# Fitting a helical minibinder to a ubiquitin-like domain

How does a binder cover exposed hydrophobic side chains without stranding the polar groups beside them? That is the problem posed by this site on a ubiquitin-like domain-containing protein from Vallitalea, where aromatic strands, a partly charged helix and polar loops meet. Every structure and binding effect described here is computed, and none has been measured.

Target sequence: MASVKVILADHNEVISVDQSPVNASPIISSGDSIARTIRRLEEQDYDFEQFKQAGILGQSYQFVYIFINDDDDDELDVD

Starting binder, 69 residues: PSEKDVKRAIERKETKKLLAAAKQGLSDNKDLLAWLKKKGAKKSARKTRDTIKALKNAIKHKKEFLAAN

Predicted starting complex, target first:
Amino acid sequence: MASVKVILADHNEVISVDQSPVNASPIISSGDSIARTIRRLEEQDYDFEQFKQAGILGQSYQFVYIFINDDDDDELDVD
Amino acid sequence: PSEKDVKRAIERKETKKLLAAAKQGLSDNKDLLAWLKKKGAKKSARKTRDTIKALKNAIKHKKEFLAAN
Repeated sequence: MASVKVILADHNEVISVDQSPVNASPIISSGDSIARTIRRLEEQDYDFEQFKQAGILGQSYQFVYIFINDDDDDELDVD
Repeated sequence: PSEKDVKRAIERKETKKLLAAAKQGLSDNKDLLAWLKKKGAKKSARKTRDTIKALKNAIKHKKEFLAAN
């Protein structure tokens, strides 16, 4: 099953997360450092699929980060 | 102080706060980029360079706002 995280963040911190399935690890909370969150997702084999600027409201910038982990390919079949 | 002056002061204060956050985010993303390059995560490194570019642009805009206001 593929896990998807759609993360809305400001310049530094997570604003919200929309994910499928709802229980997908890792746990990401509003206020978390976005760079640290990205590192955690990379450590758990999520692919950093997309980054885009979602909007500008005055001096407030918002960004969308999309990460995907395809657990069906996550079998440890080494060698 | 006029309503306009109060609004400008609030916007300046908020912009300084956002500038500090953007500088922190930039620093953190530069560290992330270095880690990704060491790991060999080429796709993620490319995306992280895009976040760095966006943050540099955001910092520039905030500095320009503060200089003008």

The binder's first helix runs from the target's loops at His11 and Gln59 to its helix around Ile38. The second crosses the target's strands, meeting Phe48, Phe51 and Tyr61. Each trial alters the best design so far, called the reference.

## Trial 1: G25Q, L32I and D50L

Problem: Do these substitutions leave predicted binding better or worse?

Solution: Far worse. In the reference, binder Leu32 rests on the target's Ala35, Ile38 and Arg39, while binder Gly25 and Asp50 only graze the surface. The variant cannot be placed reliably, so its contacts offer no explanation.

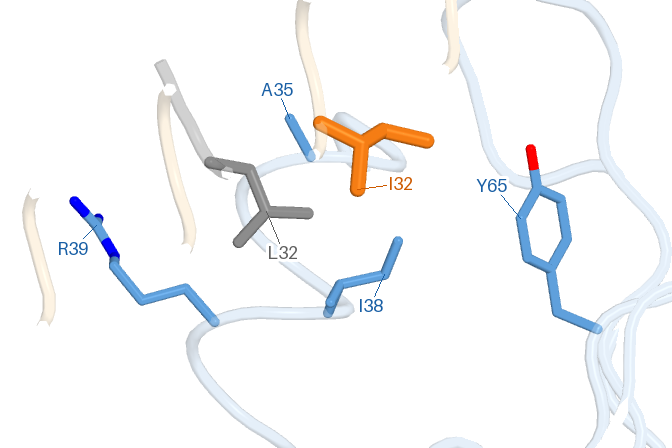
L32I beside target Ala35, Ile38 and Arg39, with the old side chain gray, the new one orange and target residues blue. Here and below, any dashes link polar atoms that lie close in one sampled model; the text counts only contacts that most of the models share.

## Trial 2: K47Y, N57V and H61I

Problem: Consider this trio. Does it raise, lower or preserve binding?

Solution: It lowers predicted binding sharply, leaving no dependable pose. Binder Lys47 originally lies against target Phe48 and Glu49. Binder His61 hydrogen-bonds to target Tyr61, which an isoleucine side chain cannot do, and that may contribute.

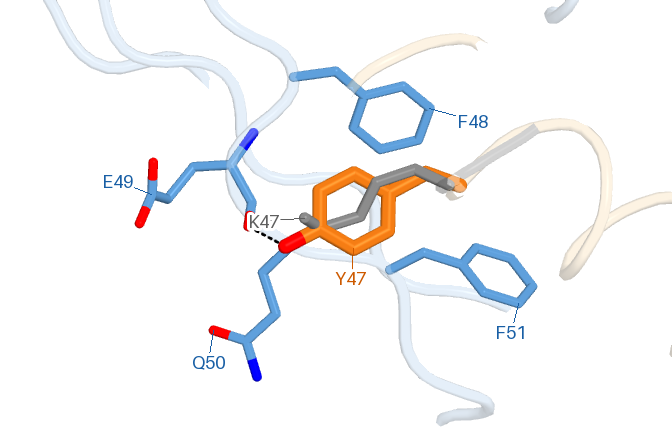
K47Y beside target Phe48, Glu49, Gln50 and Phe51.

## Trial 3: A22T and A58Y

Problem: What is the net effect of enlarging these two alanines?

Solution: A large predicted loss, with the binder's placement uncertain. Binder Ala22 touches target His11, and binder Ala58 touches target Tyr61. Where a methyl group already reaches the surface, larger side chains may not fit.

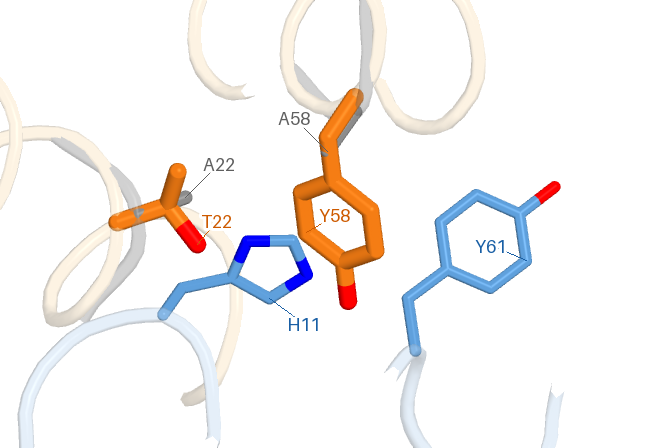
A22T and A58Y with target His11 and Tyr61.

## Trial 4: N57T and A58L

Problem: Is this variant an improvement over the reference?

Solution: No, it is predicted to be a long step backward, with no convincing bound arrangement. Binder Asn57 has no steady contact to lose, so crowding between the new leucine and target Tyr61 seems the likelier cause.

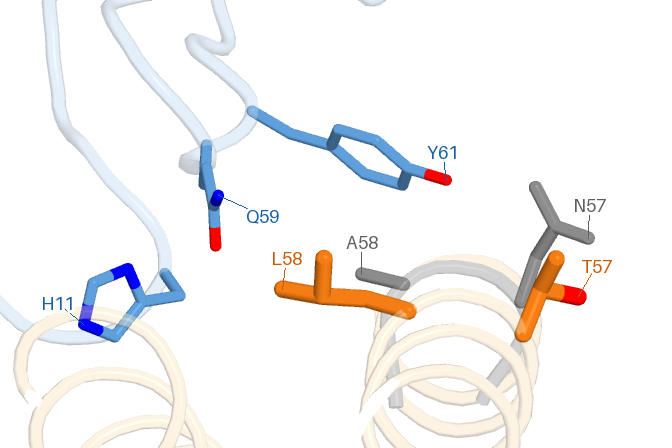
A58L and N57T near target His11, Gln59 and Tyr61.

## Trial 5: A22Q and H61I

Problem: How would this pair change engagement with the target?

Solution: It greatly weakens modelled engagement, and no reliable pose emerges. Glutamine may be too long for the space beside target His11, while isoleucine again removes the group that hydrogen-bonds to target Tyr61.

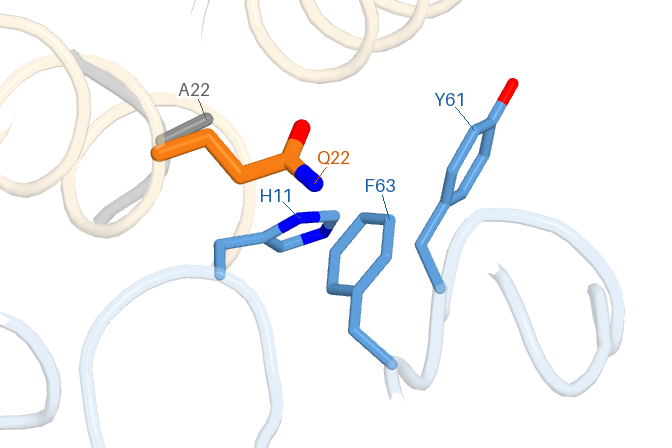
A22Q, laid onto the earlier design's pose, near target His11, Tyr61 and Phe63.

## Trial 6: Q24E, N29F and K62E

Problem: Is binding better or worse with these three substitutions?

Solution: Better, by prediction, and all three enter the reference. Where binder Asn29 only brushes the target's helix, Phe29 nestles against target Ile34, Ala35, Ile38 and Tyr65. Binder Glu24 gains a hydrogen bond to target Asn12, while Glu62 keeps one to target His11 but loses contact with target Gln59. Burying the hydrophobic patch plausibly helps, though no substitution is tested alone.

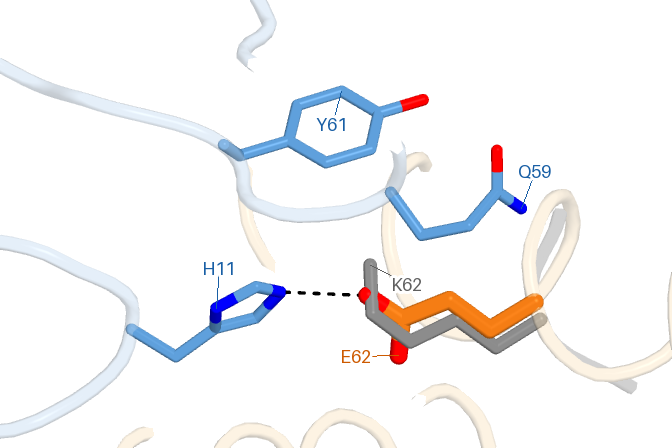
K62E beside target His11, Gln59 and Tyr61.

## Trial 7: A54T and H61W

Problem: Does this pair raise, lower or preserve binding?

Solution: It lowers predicted binding. Binder Ala54 touches target Phe51 and Phe63, but threonine keeps only the latter. At binder position 61, tryptophan contacts target Gln59 instead of Tyr61. Binder Leu55 and Phe65 also lose contacts, suggesting that the added bulk unsettles the second helix.

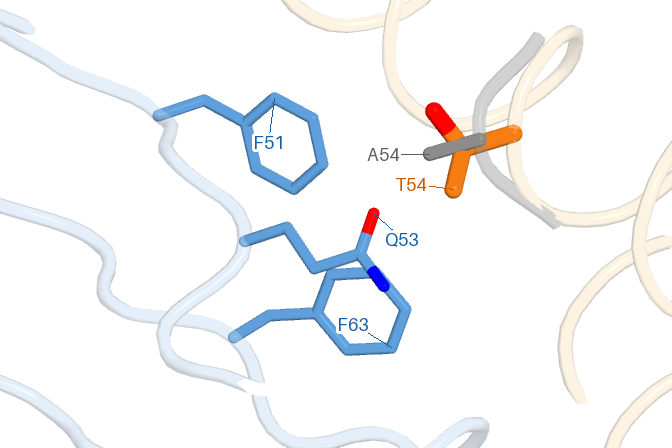
A54T beside target Phe51, Gln53 and Phe63.

## Trial 8: E24D and A41D

Problem: What is the net effect of introducing these aspartates?

Solution: A net loss in expected binding. Binder Asp24, one carbon shorter than glutamate, loses the hydrogen bond to target Asn12. In the binder's loop, Asp41 brings a negative charge close to target Glu42, probably repelling it.

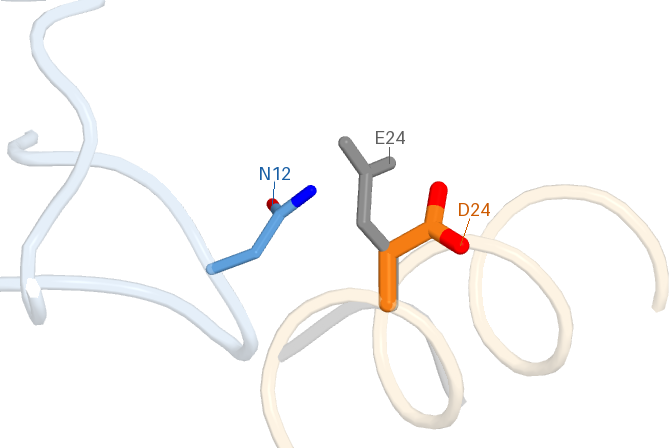
E24D beside target Asn12.

## Trial 9: L36I, S44P and A54S

Problem: Does this variant improve on the reference?

Solution: No, it is a predicted step backward. Binder Ile36 loses leucine's contact with target Glu42, and Pro44 touches that glutamate without serine's hydrogen bond. Binder Ser54 still meets target Phe51 and Phe63, although a hydroxyl may suit those rings poorly.

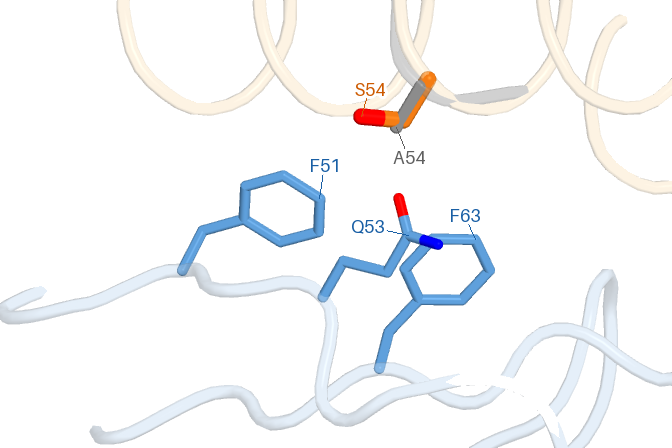
A54S beside target Phe51, Gln53 and Phe63.

## Trial 10: L18K and L32F

Problem: How would replacing these leucines change engagement?

Solution: Predicted engagement weakens severely, with no trustworthy pose. Binder Leu18 normally fits among target His11, Gln59 and Ser60, and Leu32 against target Ile38 and Arg39. Burying a charge at the first position or a bulky ring at the second could be costly.

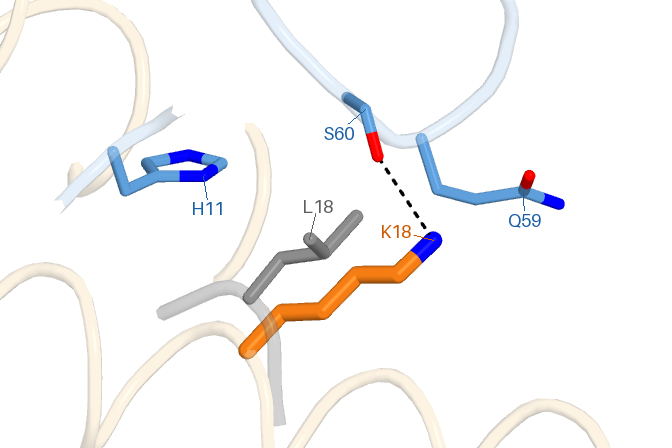
L18K beside target His11, Gln59 and Ser60.

## Trial 11: F29A and L32A

Problem: Do two alanines here leave binding better or worse?

Solution: Far worse in the prediction. Binder Ala29 merely skims target Ala35, abandoning the patch that phenylalanine covers. Binder Ala32 keeps target Arg39 but loses Ile38. Together, these losses suggest that hydrophobic coverage of the target's helix matters.

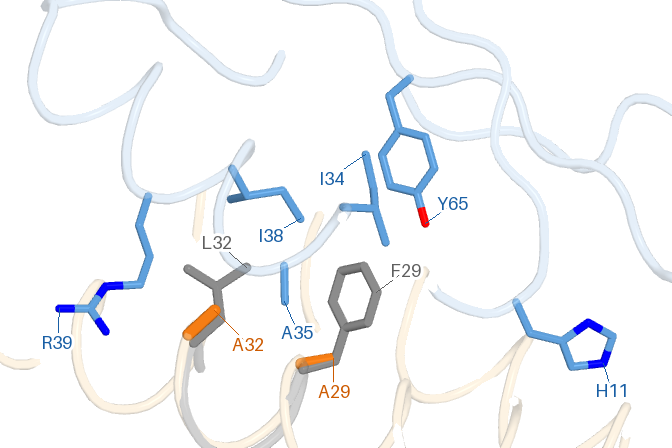
F29A and L32A with target Ile34, Ala35, Ile38, Arg39 and Tyr65.

## Trial 12: A21N, D28Y and L32I

Problem: Consider these first-helix substitutions. Do they raise, lower or preserve binding?

Solution: They lower computed binding greatly, despite new contacts. Binder Asn21 hydrogen-bonds to target Asp10 and Asn12, and Tyr28 reaches target Arg36. However, binder Ile32 trades target Ile38 for Ala35, and binder Leu18 loses target His11. The additions apparently cannot offset the disturbed packing.

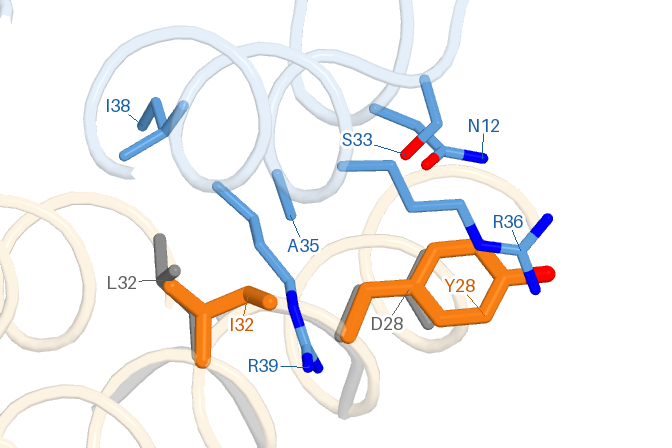
L32I and D28Y near target Ala35, Arg36, Ile38 and Arg39.

## Trial 13: L18H, D50I and A54N

Problem: What is the net effect of this combination?

Solution: A large loss in predicted binding. Binder His18 retains target Gln59 but gives up His11 and Ser60. Binder positions 50 and 54 keep their aromatic partners, though Asn54 may pay a price for burying its amide against target Phe51 and Phe63.

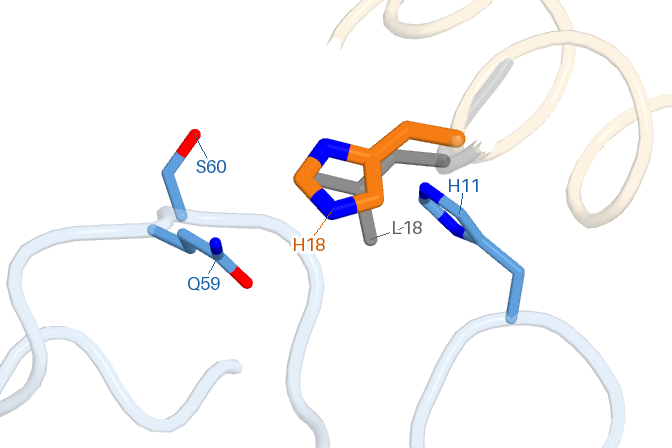
L18H beside target His11, Gln59 and Ser60.

## Trial 14: F29G, L32F and S44G

Problem: Is this variant an improvement?

Solution: No, it is a major predicted setback, without a credible pose. The glycines remove the binder's ring over target Ile34 and Ile38 and its hydroxyl beside target Glu42. Being flexible, they may also loosen both binder helices.

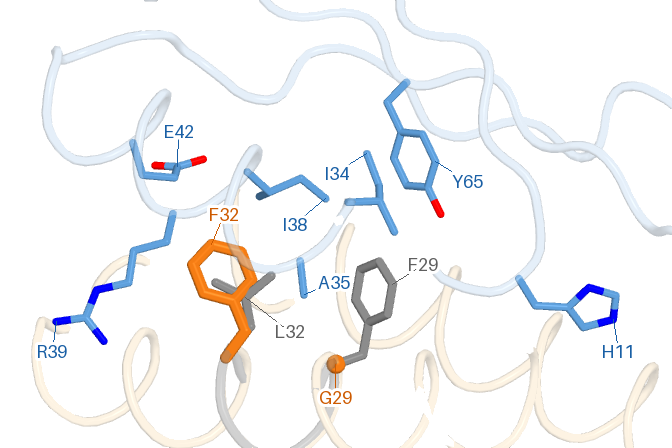
L32F and F29G, laid onto the earlier design's pose, near target Ile34, Ile38 and Arg39.

## Trial 15: K47L and E62N

Problem: How would these substitutions change engagement?

Solution: They strengthen modelled engagement, and both join the reference. Binder Leu47 loses lysine's hydrogen bond to the target backbone but still lies along target Phe48, Glu49 and Gln50, perhaps covering them without the cost of shielding a charge from water. Binder Asn62 hydrogen-bonds to the backbone of target Gln59 instead of to target His11, which now bonds to the backbone of binder Leu18. Either substitution could be responsible.

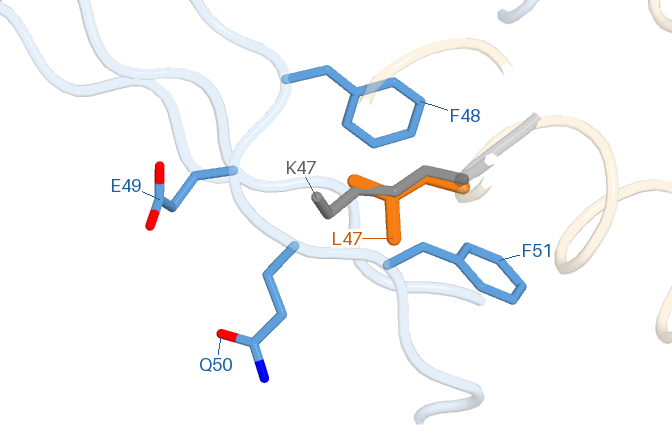
K47L beside target Phe48, Glu49, Gln50 and Phe51.

## Trial 16: G25N, L47V and F65K

Problem: Does this trio leave binding better or worse?

Solution: Far worse by prediction, with no settled placement. Valine may not match binder Leu47's reach along the target's strand, and lysine replaces the ring resting on target Gln59. Binder Asn25 also adds bulk near target His11, so the cause remains open.

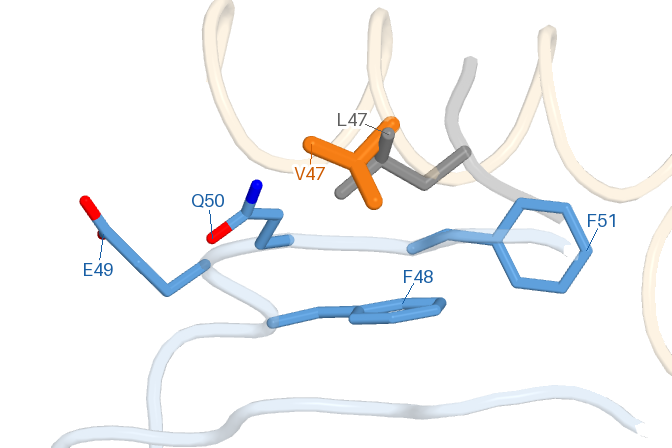
L47V beside target Phe48, Glu49, Gln50 and Phe51.

## Trial 17: E24Q, N57Q and H61Y

Problem: Does this combination raise, lower or preserve binding?

Solution: It raises predicted binding and becomes the reference. Binder Tyr61 keeps histidine's packing against target Gln59 and Tyr61, binder Ala58 gains target His11, and binder Gln57 stays peripheral. Yet hydrogen bonds to target Asn12 and Gln59 disappear, so the contacts do not clearly explain the gain.

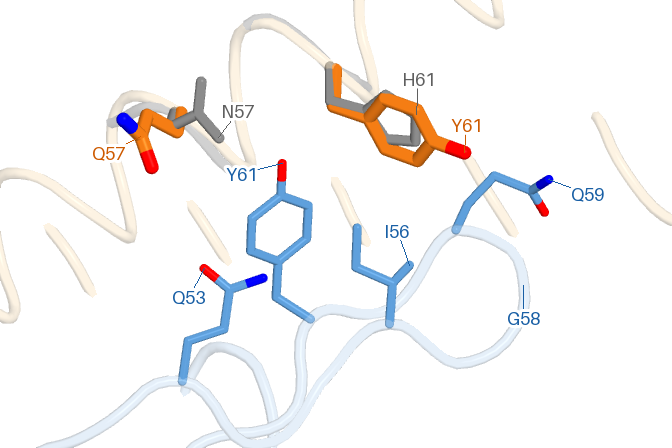
H61Y and N57Q near target Ile56, Gln59 and Tyr61.

## Trial 18: G25N, F29L and S44W

Problem: What is the net effect of these substitutions?

Solution: A heavy predicted loss. Binder Trp44 touches a broad area, including target Leu41, Tyr46 and Phe67, and Asn25 bonds to the backbone of target His11. But serine's hydrogen bond to target Glu42 is gone, binder Leu29 retains only target Ala35, and binder Lys39 and Lys43 lose bonds to the target backbone. The new contacts may come at the expense of better ones.

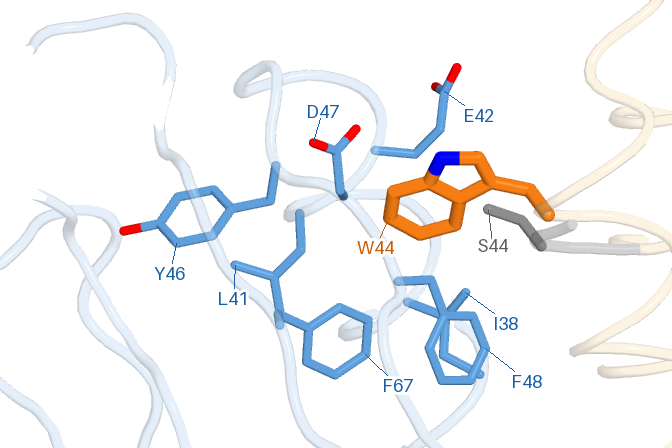
S44W among target Ile38, Leu41, Glu42, Tyr46, Phe48 and Phe67.

## The resulting design

The best design comes from trial 17 and is predicted to bind far better than the start. It carries N29F, K47L, N57Q, H61Y and K62N, with binder position 24 back to glutamine.

Final sequence: PSEKDVKRAIERKETKKLLAAAKQGLSDFKDLLAWLKKKGAKKSARLTRDTIKALKQAIKYNKEFLAAN

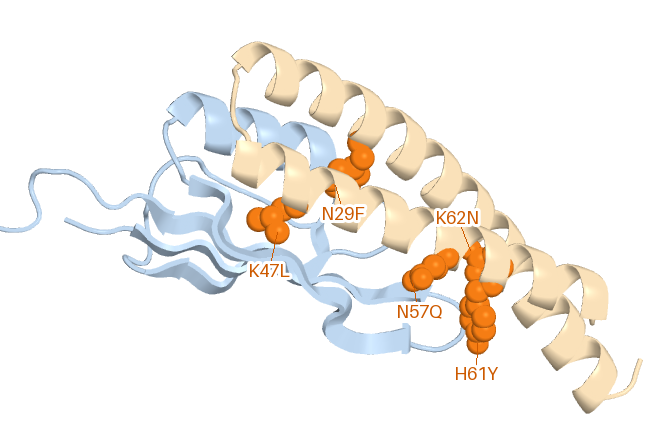
The final complex, with the target pale blue, the binder pale orange and side chains that differ from the start as orange spheres.

## What this target wants

Because substitutions always come in groups, preferences at single positions are inferences. The predictions favor well-fitted hydrophobic side chains: phenylalanine at binder position 29 and leucine at 32 over the target's helix, leucine at 18 between its loops, and leucine at 47 along its strand. Tyrosine at binder position 61 suits target Gln59 and Tyr61, whereas isoleucine and tryptophan there appear only in poorer variants.

Around that packing, the predictions favor specific polar partners: binder Ser44 and Lys39 for target Glu42, binder Lys43 for target Glu49, and binder Asn62 for the backbone of target Gln59.

They also favor keeping the binder small at Ala22, Gly25, Ala54 and Ala58. The changes they argue against are enlarging those residues, trimming binder Phe29, replacing binder Leu18 or Leu32, and putting a negative charge beside target Glu42.